Minibinder mutations against a PAS sensor signal transduction histidine kinase

The target is a PAS sensor signal transduction histidine kinase from Alteromonas.

Target sequence: MYCLTFIVTLPVLSKVPKLASKPEKAHDVVDATAEKLNVLIADDNQDAAITMGWILEAKGCQVQVVEDGPSALKAVASFTPDLVLLDIGMPGMNGYELCTALRQNRALADTVFVAQTGWGQPSHIQRSKEAGFDHHLVKPLDLSDLEPIVAEAWRAKRKQ

Starting binder sequence: PPDDDENTVTITFTYDPKTKIFTVIVRQGGEILFEKSLKEKLSIKRILSFPYYFTYYIFKELQ

Folding the sequences together gives this model.
Amino acid sequence: MYCLTFIVTLPVLSKVPKLASKPEKAHDVVDATAEKLNVLIADDNQDAAITMGWILEAKGCQVQVVEDGPSALKAVASFTPDLVLLDIGMPGMNGYELCTALRQNRALADTVFVAQTGWGQPSHIQRSKEAGFDHHLVKPLDLSDLEPIVAEAWRAKRKQ
Amino acid sequence: PPDDDENTVTITFTYDPKTKIFTVIVRQGGEILFEKSLKEKLSIKRILSFPYYFTYYIFKELQ
């Protein structure tokens, strides 16, 4: 019968925003499955994770969102990520333990792992390196910090 | 202000409780730059939190 509608208007400084991107290939022969960067987002804050997933999909990624460690382990049985965004503070299995477990999977040897830390909490850089994390970002994620990491994951995927 | 203004980006969030479809559309100059939907019964809390996170990310993208 009726809908709820919110409208937010943002001024821009004569620049055209780029919200969607695709990886560039030398020729137009395209395997749609091979063209997408596979991203796994593990975060118990599902609203934030789904939102980031949508942004990444607009940038040409294939995204799977899970809410806990067991779900992440199950997901990689049928979904081989090129990039993992992993919330350190998830309940059950914390992010360090999860990263260590995922790194035992040889199919993920070239996968880029990003630790997400909560606002105001320092990351434990040495513990993160020992668990196999490549990068650390503070939530909410800044897309400008994430973009070079996405590019790194593309480069790793293309080397295979 | 007109929806077709190339100096603005509009983000429209729509939720239809009958269909349970939540939609986000981003426009600039009449052009749709982004459109996604989620089919799920949303609580009031989630109806407010999705716009917050999405607007934050779009605002950061525009910087």

All structures and binding effects described here are computed predictions rather than measurements.

What does the binder loop mutation P17->L do to the starting design?

Result: It is predicted to be harmless, with no gain. P17 only grazes target Y2 and C3, whereas leucine rests against Y2 and forms a backbone hydrogen bond with it. Binder Y56 loses its contact with target P140, which may offset this. The starting sequence remains the working design.

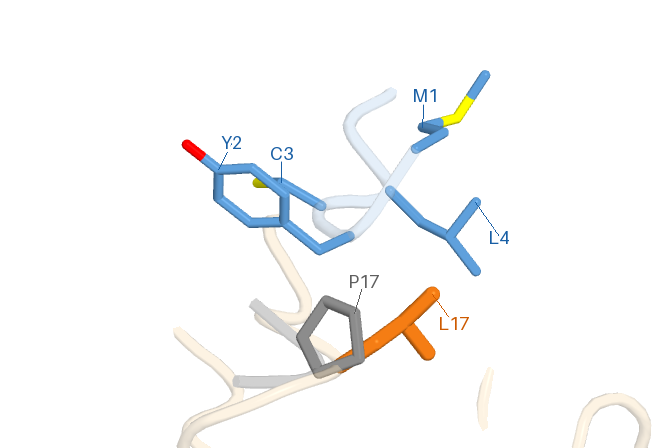
P17->L is shown near target M1, Y2, C3 and L4, with the old side chain gray, the new one orange and target residues blue. Each close-up shows one of several predicted models, with close polar atoms joined by dashes; the description keeps to bonds found in a majority of the models.

What happens with Q28->R + I44->L, in the binder's second strand and its helix, respectively?

Result: Predicted binding is essentially unchanged, and neither mutation is kept. Q28 lies against target V16, while arginine only brushes that residue and its neighbors. Position 44 makes no lasting target contact as either isoleucine or leucine.

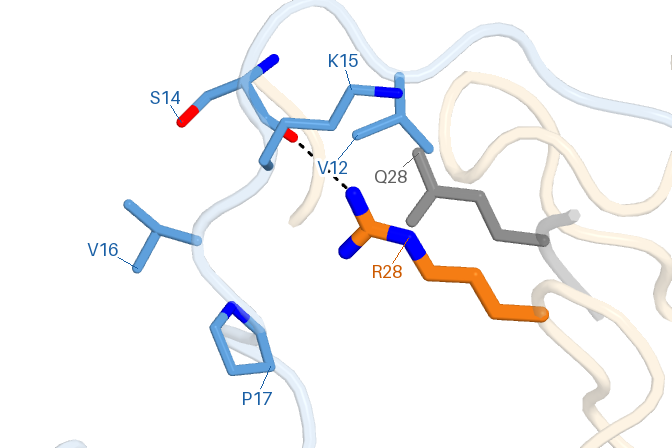
Q28->R is shown near target V12, K15, V16 and P17.

How does D3->E + E6->P, in the binder's N-terminal loop, fare?

Result: The pair is predicted to be neutral and is set aside. Neither acid at position 3 engages the target steadily, and proline at position 6 skims target V12 just as glutamate does, so there seems little to gain or lose.

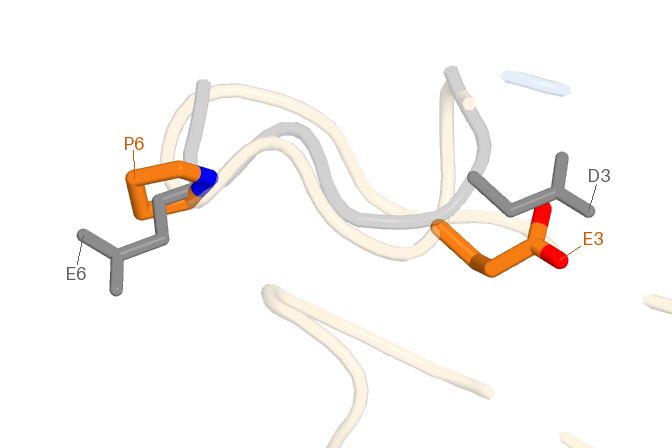
D3->E and E6->P are shown, with no target residue close enough to draw.

What if the same loop receives an aromatic ring through N7->F?

Result: This variant is predicted to bind about as well as the working design, which keeps N7. The backbone hydrogen bond to target V12 survives the change of side chain. The ring adds a contact with target L13, while binder F34 loses one with target A58.

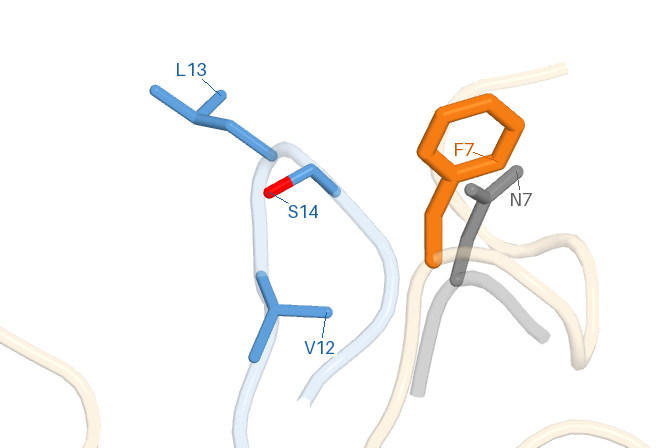
N7->F is shown beside target V12, L13 and S14.

What does Q28->R do on its own?

Result: The prediction is for no real change, so Q28 stays. This time arginine maintains the contact with target V16. Elsewhere, binder Y57 gains a hydrogen bond to the backbone of target L141, and binder L62 loses touch with target V12.

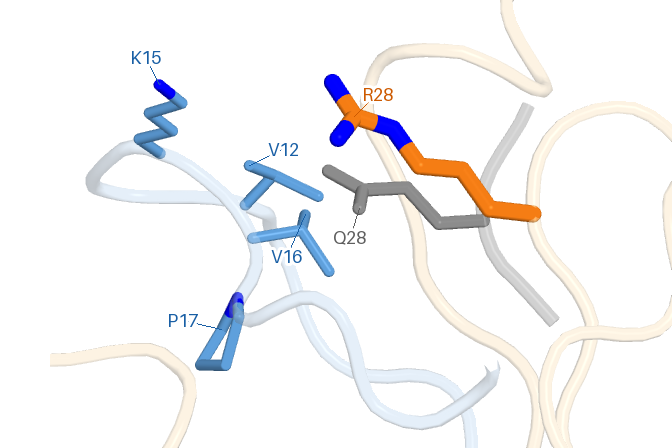
Q28->R is shown with target V12, K15, V16 and P17.

How does the design respond to T12->Y + F34->L, in its first and third strands?

Result: Together they are predicted to be harmless, but are not adopted. Tyrosine settles against target I7, which threonine hardly reaches. The smaller leucine retains target L19 but gives up W54 and A58, while binder F54 picks up a contact with target W54. These gains and losses may cancel.

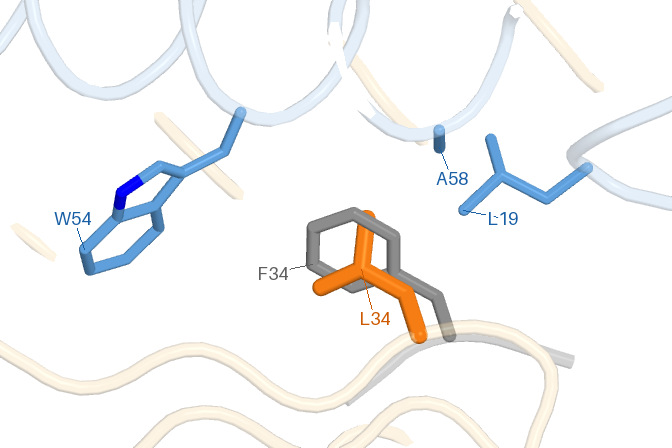
F34->L is shown with target L19, W54 and A58.

What about a nonpolar side chain in the second strand, Q28->M?

Result: Predicted binding holds level, and the working design stands. Methionine touches target P17 as well as V16, but binder L62 loses target V12. With glutamine, arginine and methionine faring alike, this position appears tolerant.

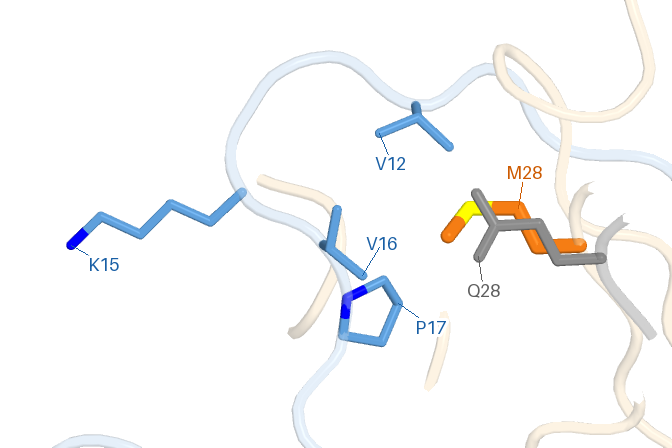
Q28->M is shown near target V12, K15, V16 and P17.

What follows from exchanging a loop charge for a ring with E6->Y?

Result: The mutation is predicted to be neutral and is dropped. Glutamate only grazes target V12, and tyrosine does no more with V12 and S14, suggesting that the ring finds no surface to settle on.

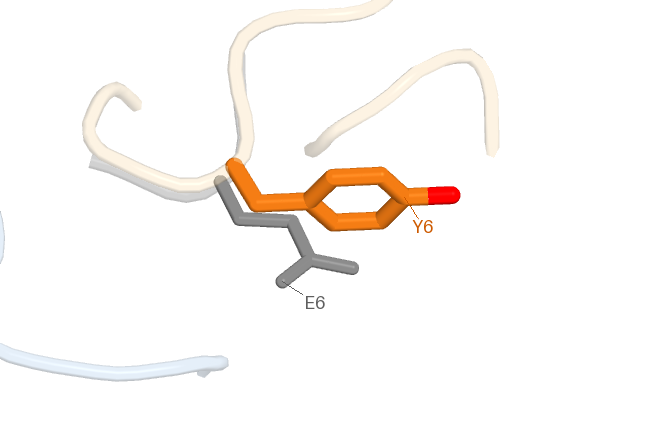
E6->Y is shown, with no target residue near enough to appear.

What is the effect of one extra carbon in the binder's first strand, V9->I?

Result: No appreciable effect on binding is predicted, and V9 remains. Isoleucine loses valine's contact with target V12 but preserves the backbone hydrogen bond with target L10, which may matter more here.

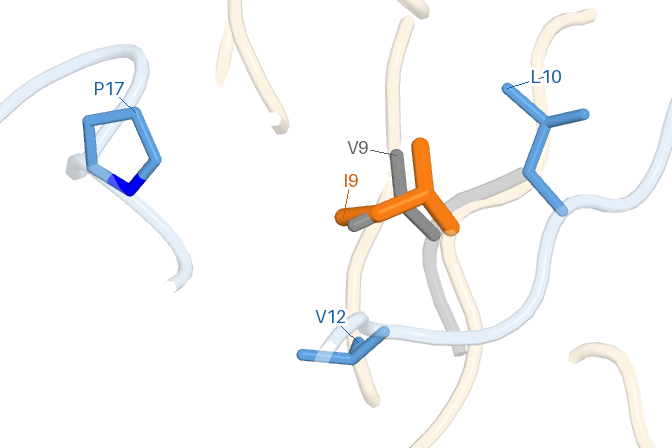
V9->I is shown with target L10, V12 and P17.

How does I11->Q + T55->M, in the first strand and the helix, fare?

Result: This variant is predicted to impair binding and is discarded. In the working design, I11 shares a backbone hydrogen bond with target V8, which T55 lightly touches. The variant cannot be placed reliably on the target, so its contacts offer no explanation. Polar glutamine may sit poorly by the nonpolar target V8 and L10, or methionine may crowd the site; neither mutation can be singled out.

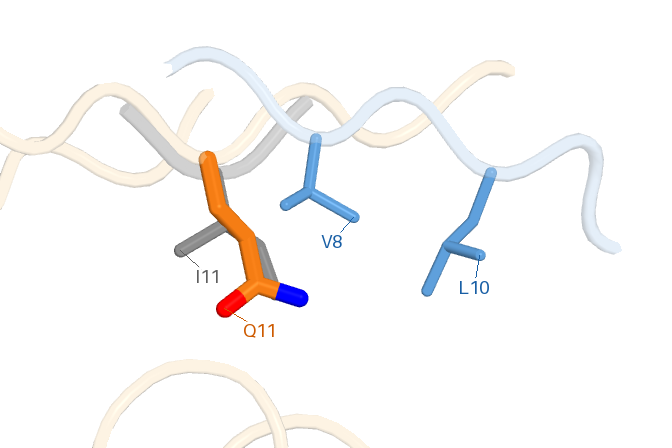
I11->Q is shown near target V8 and L10.

What comes of T8->Y + P51->I, also in the first strand and the helix?

Result: The pair is predicted to improve binding greatly, and the variant becomes the working design. T8 touches target T9, while the larger tyrosine spans T9 and P11. Isoleucine contacts target F6 as proline does, but has a backbone NH that may help regularize the helix. Binder T14, S49 and F54 also gain packing with target T5, D47 and W54, respectively. Wider strand coverage and a better seated helix are both plausible causes, and the credit cannot be divided.

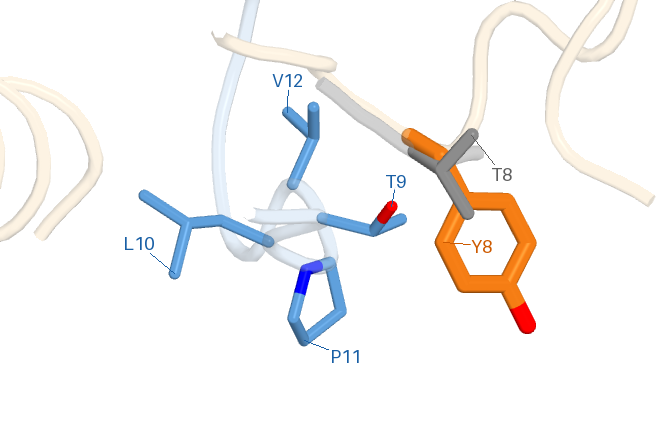
T8->Y is shown with target T9, L10, P11 and V12.

What does removing a first-strand charge, D16->N, do to this working design?

Result: It is predicted to be harmless, without earning a place. Both similarly shaped side chains lie against target C3, suggesting that the charge matters little. Binder T14 loses its contact with target T5.

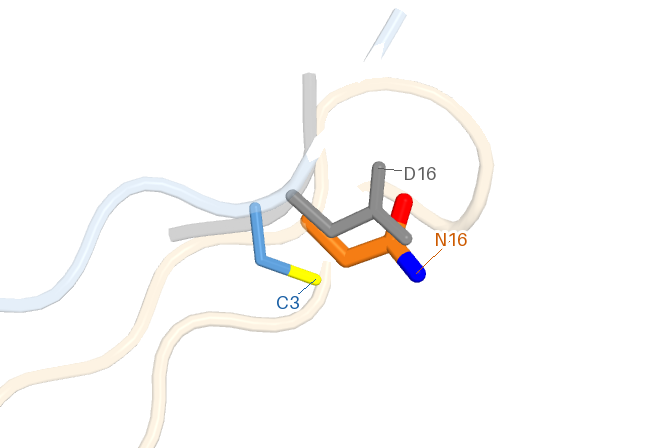
D16->N is shown beside target C3.

What happens when F50->L replaces a ring in the binder's helix?

Result: The mutation is predicted to be helpful and joins the working design. F50 contacts target D47, I50 and T51, whereas leucine touches only D47, and binder R46 gains packing against that same aspartate. The smaller side chain may let the helix settle more comfortably around target D47, although the contacts alone do not establish this.

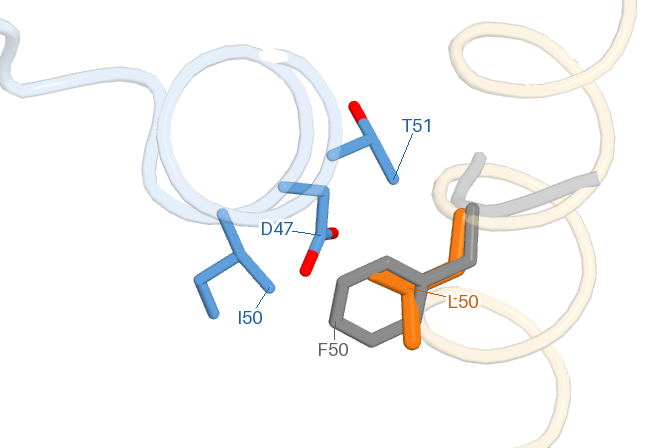
F50->L is shown with target D47, I50 and T51.

How does D16->N behave with L50 in place?

Result: Again predicted binding hardly moves, and D16 is retained. The contact with target C3 persists, and a new backbone hydrogen bond between binder L62 and target S14 brings no evident benefit.

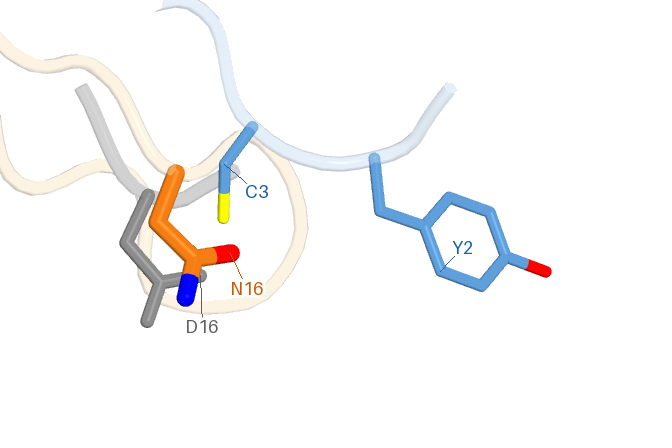
D16->N is shown near target Y2 and C3.

What is the effect of L50->F + L62->V, both in the binder's helix?

Result: The combination is predicted to be harmful, so both leucines stay. Phenylalanine regains target I50, but binder R46 loses its packing with target D47. L62 reaches target L10, V12 and V16; the shorter valine keeps only V12, while adding backbone hydrogen bonds with target L13 and S14. Binder I58 gains target L10, and binder Y57 loses its hydrogen bond to the backbone of target A48. Undoing F50->L probably contributes to the decline, leaving the effect of valine uncertain.

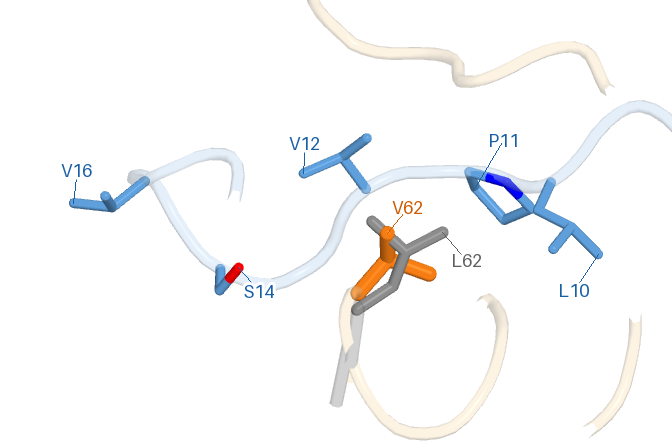
L62->V is shown with target L10, V12, S14 and V16.

What does the loop mutation P17->L do in the present working design?

Result: It is predicted to be neutral and is not kept. Proline now lies against target M1 and Y2. Leucine keeps Y2 and adds a backbone hydrogen bond to it but loses M1, apparently an even trade.

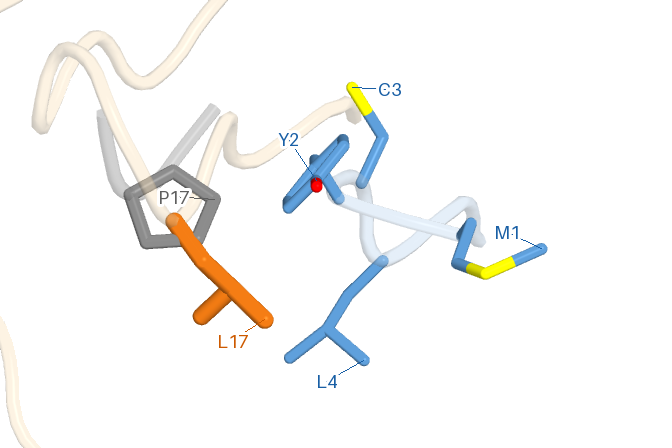
P17->L is shown with target M1, Y2, C3 and L4.

The best design carries T8->Y + F50->L + P51->I and is predicted to bind far better than the start.

Final binder sequence: PPDDDENYVTITFTYDPKTKIFTVIVRQGGEILFEKSLKEKLSIKRILSLIYYFTYYIFKELQ

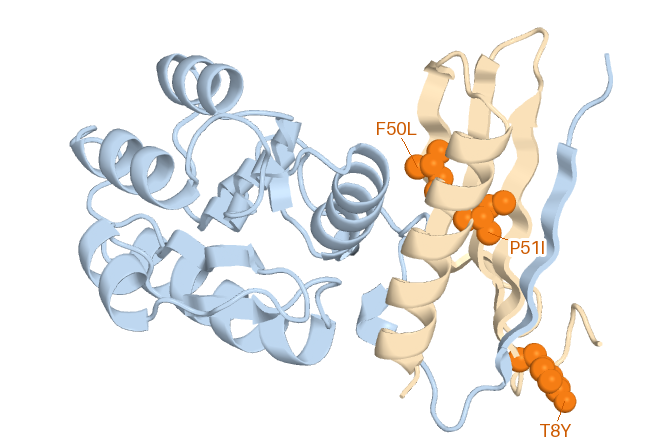
The final complex is shown with the target pale blue, the binder pale orange and the side chains that differ from the start as orange spheres.

The predictions favor a binder that pairs its backbone, through N7, V9, I11, F13 and Y15, with the target stretch from L4 to V12. Nonpolar binder residues F22, V24, F34, L38 and F54 gather around target W54. Along the helix, binder Y53 and Y57 combine ring contacts with hydrogen bonds to target N45 and A48, and L62 covers target L10, V12 and V16. Binder K36, R46, K60 and E61 supply opposite charges for target E57, D47, D142 and K59. Most of these roles are seen in the model but not probed by mutation.

The clearest predicted preferences are for tyrosine at binder position 8 together with isoleucine at 51, facing target P11 and F6, and for leucine over phenylalanine at 50, beside target D47. The predictions disfavor I11->Q + T55->M and L50->F + L62->V, which argues for keeping I11, T55 and both leucines. The substitutions tried at binder positions 3, 6, 7, 16, 17 and 28 make little predicted difference, even when they add a contact.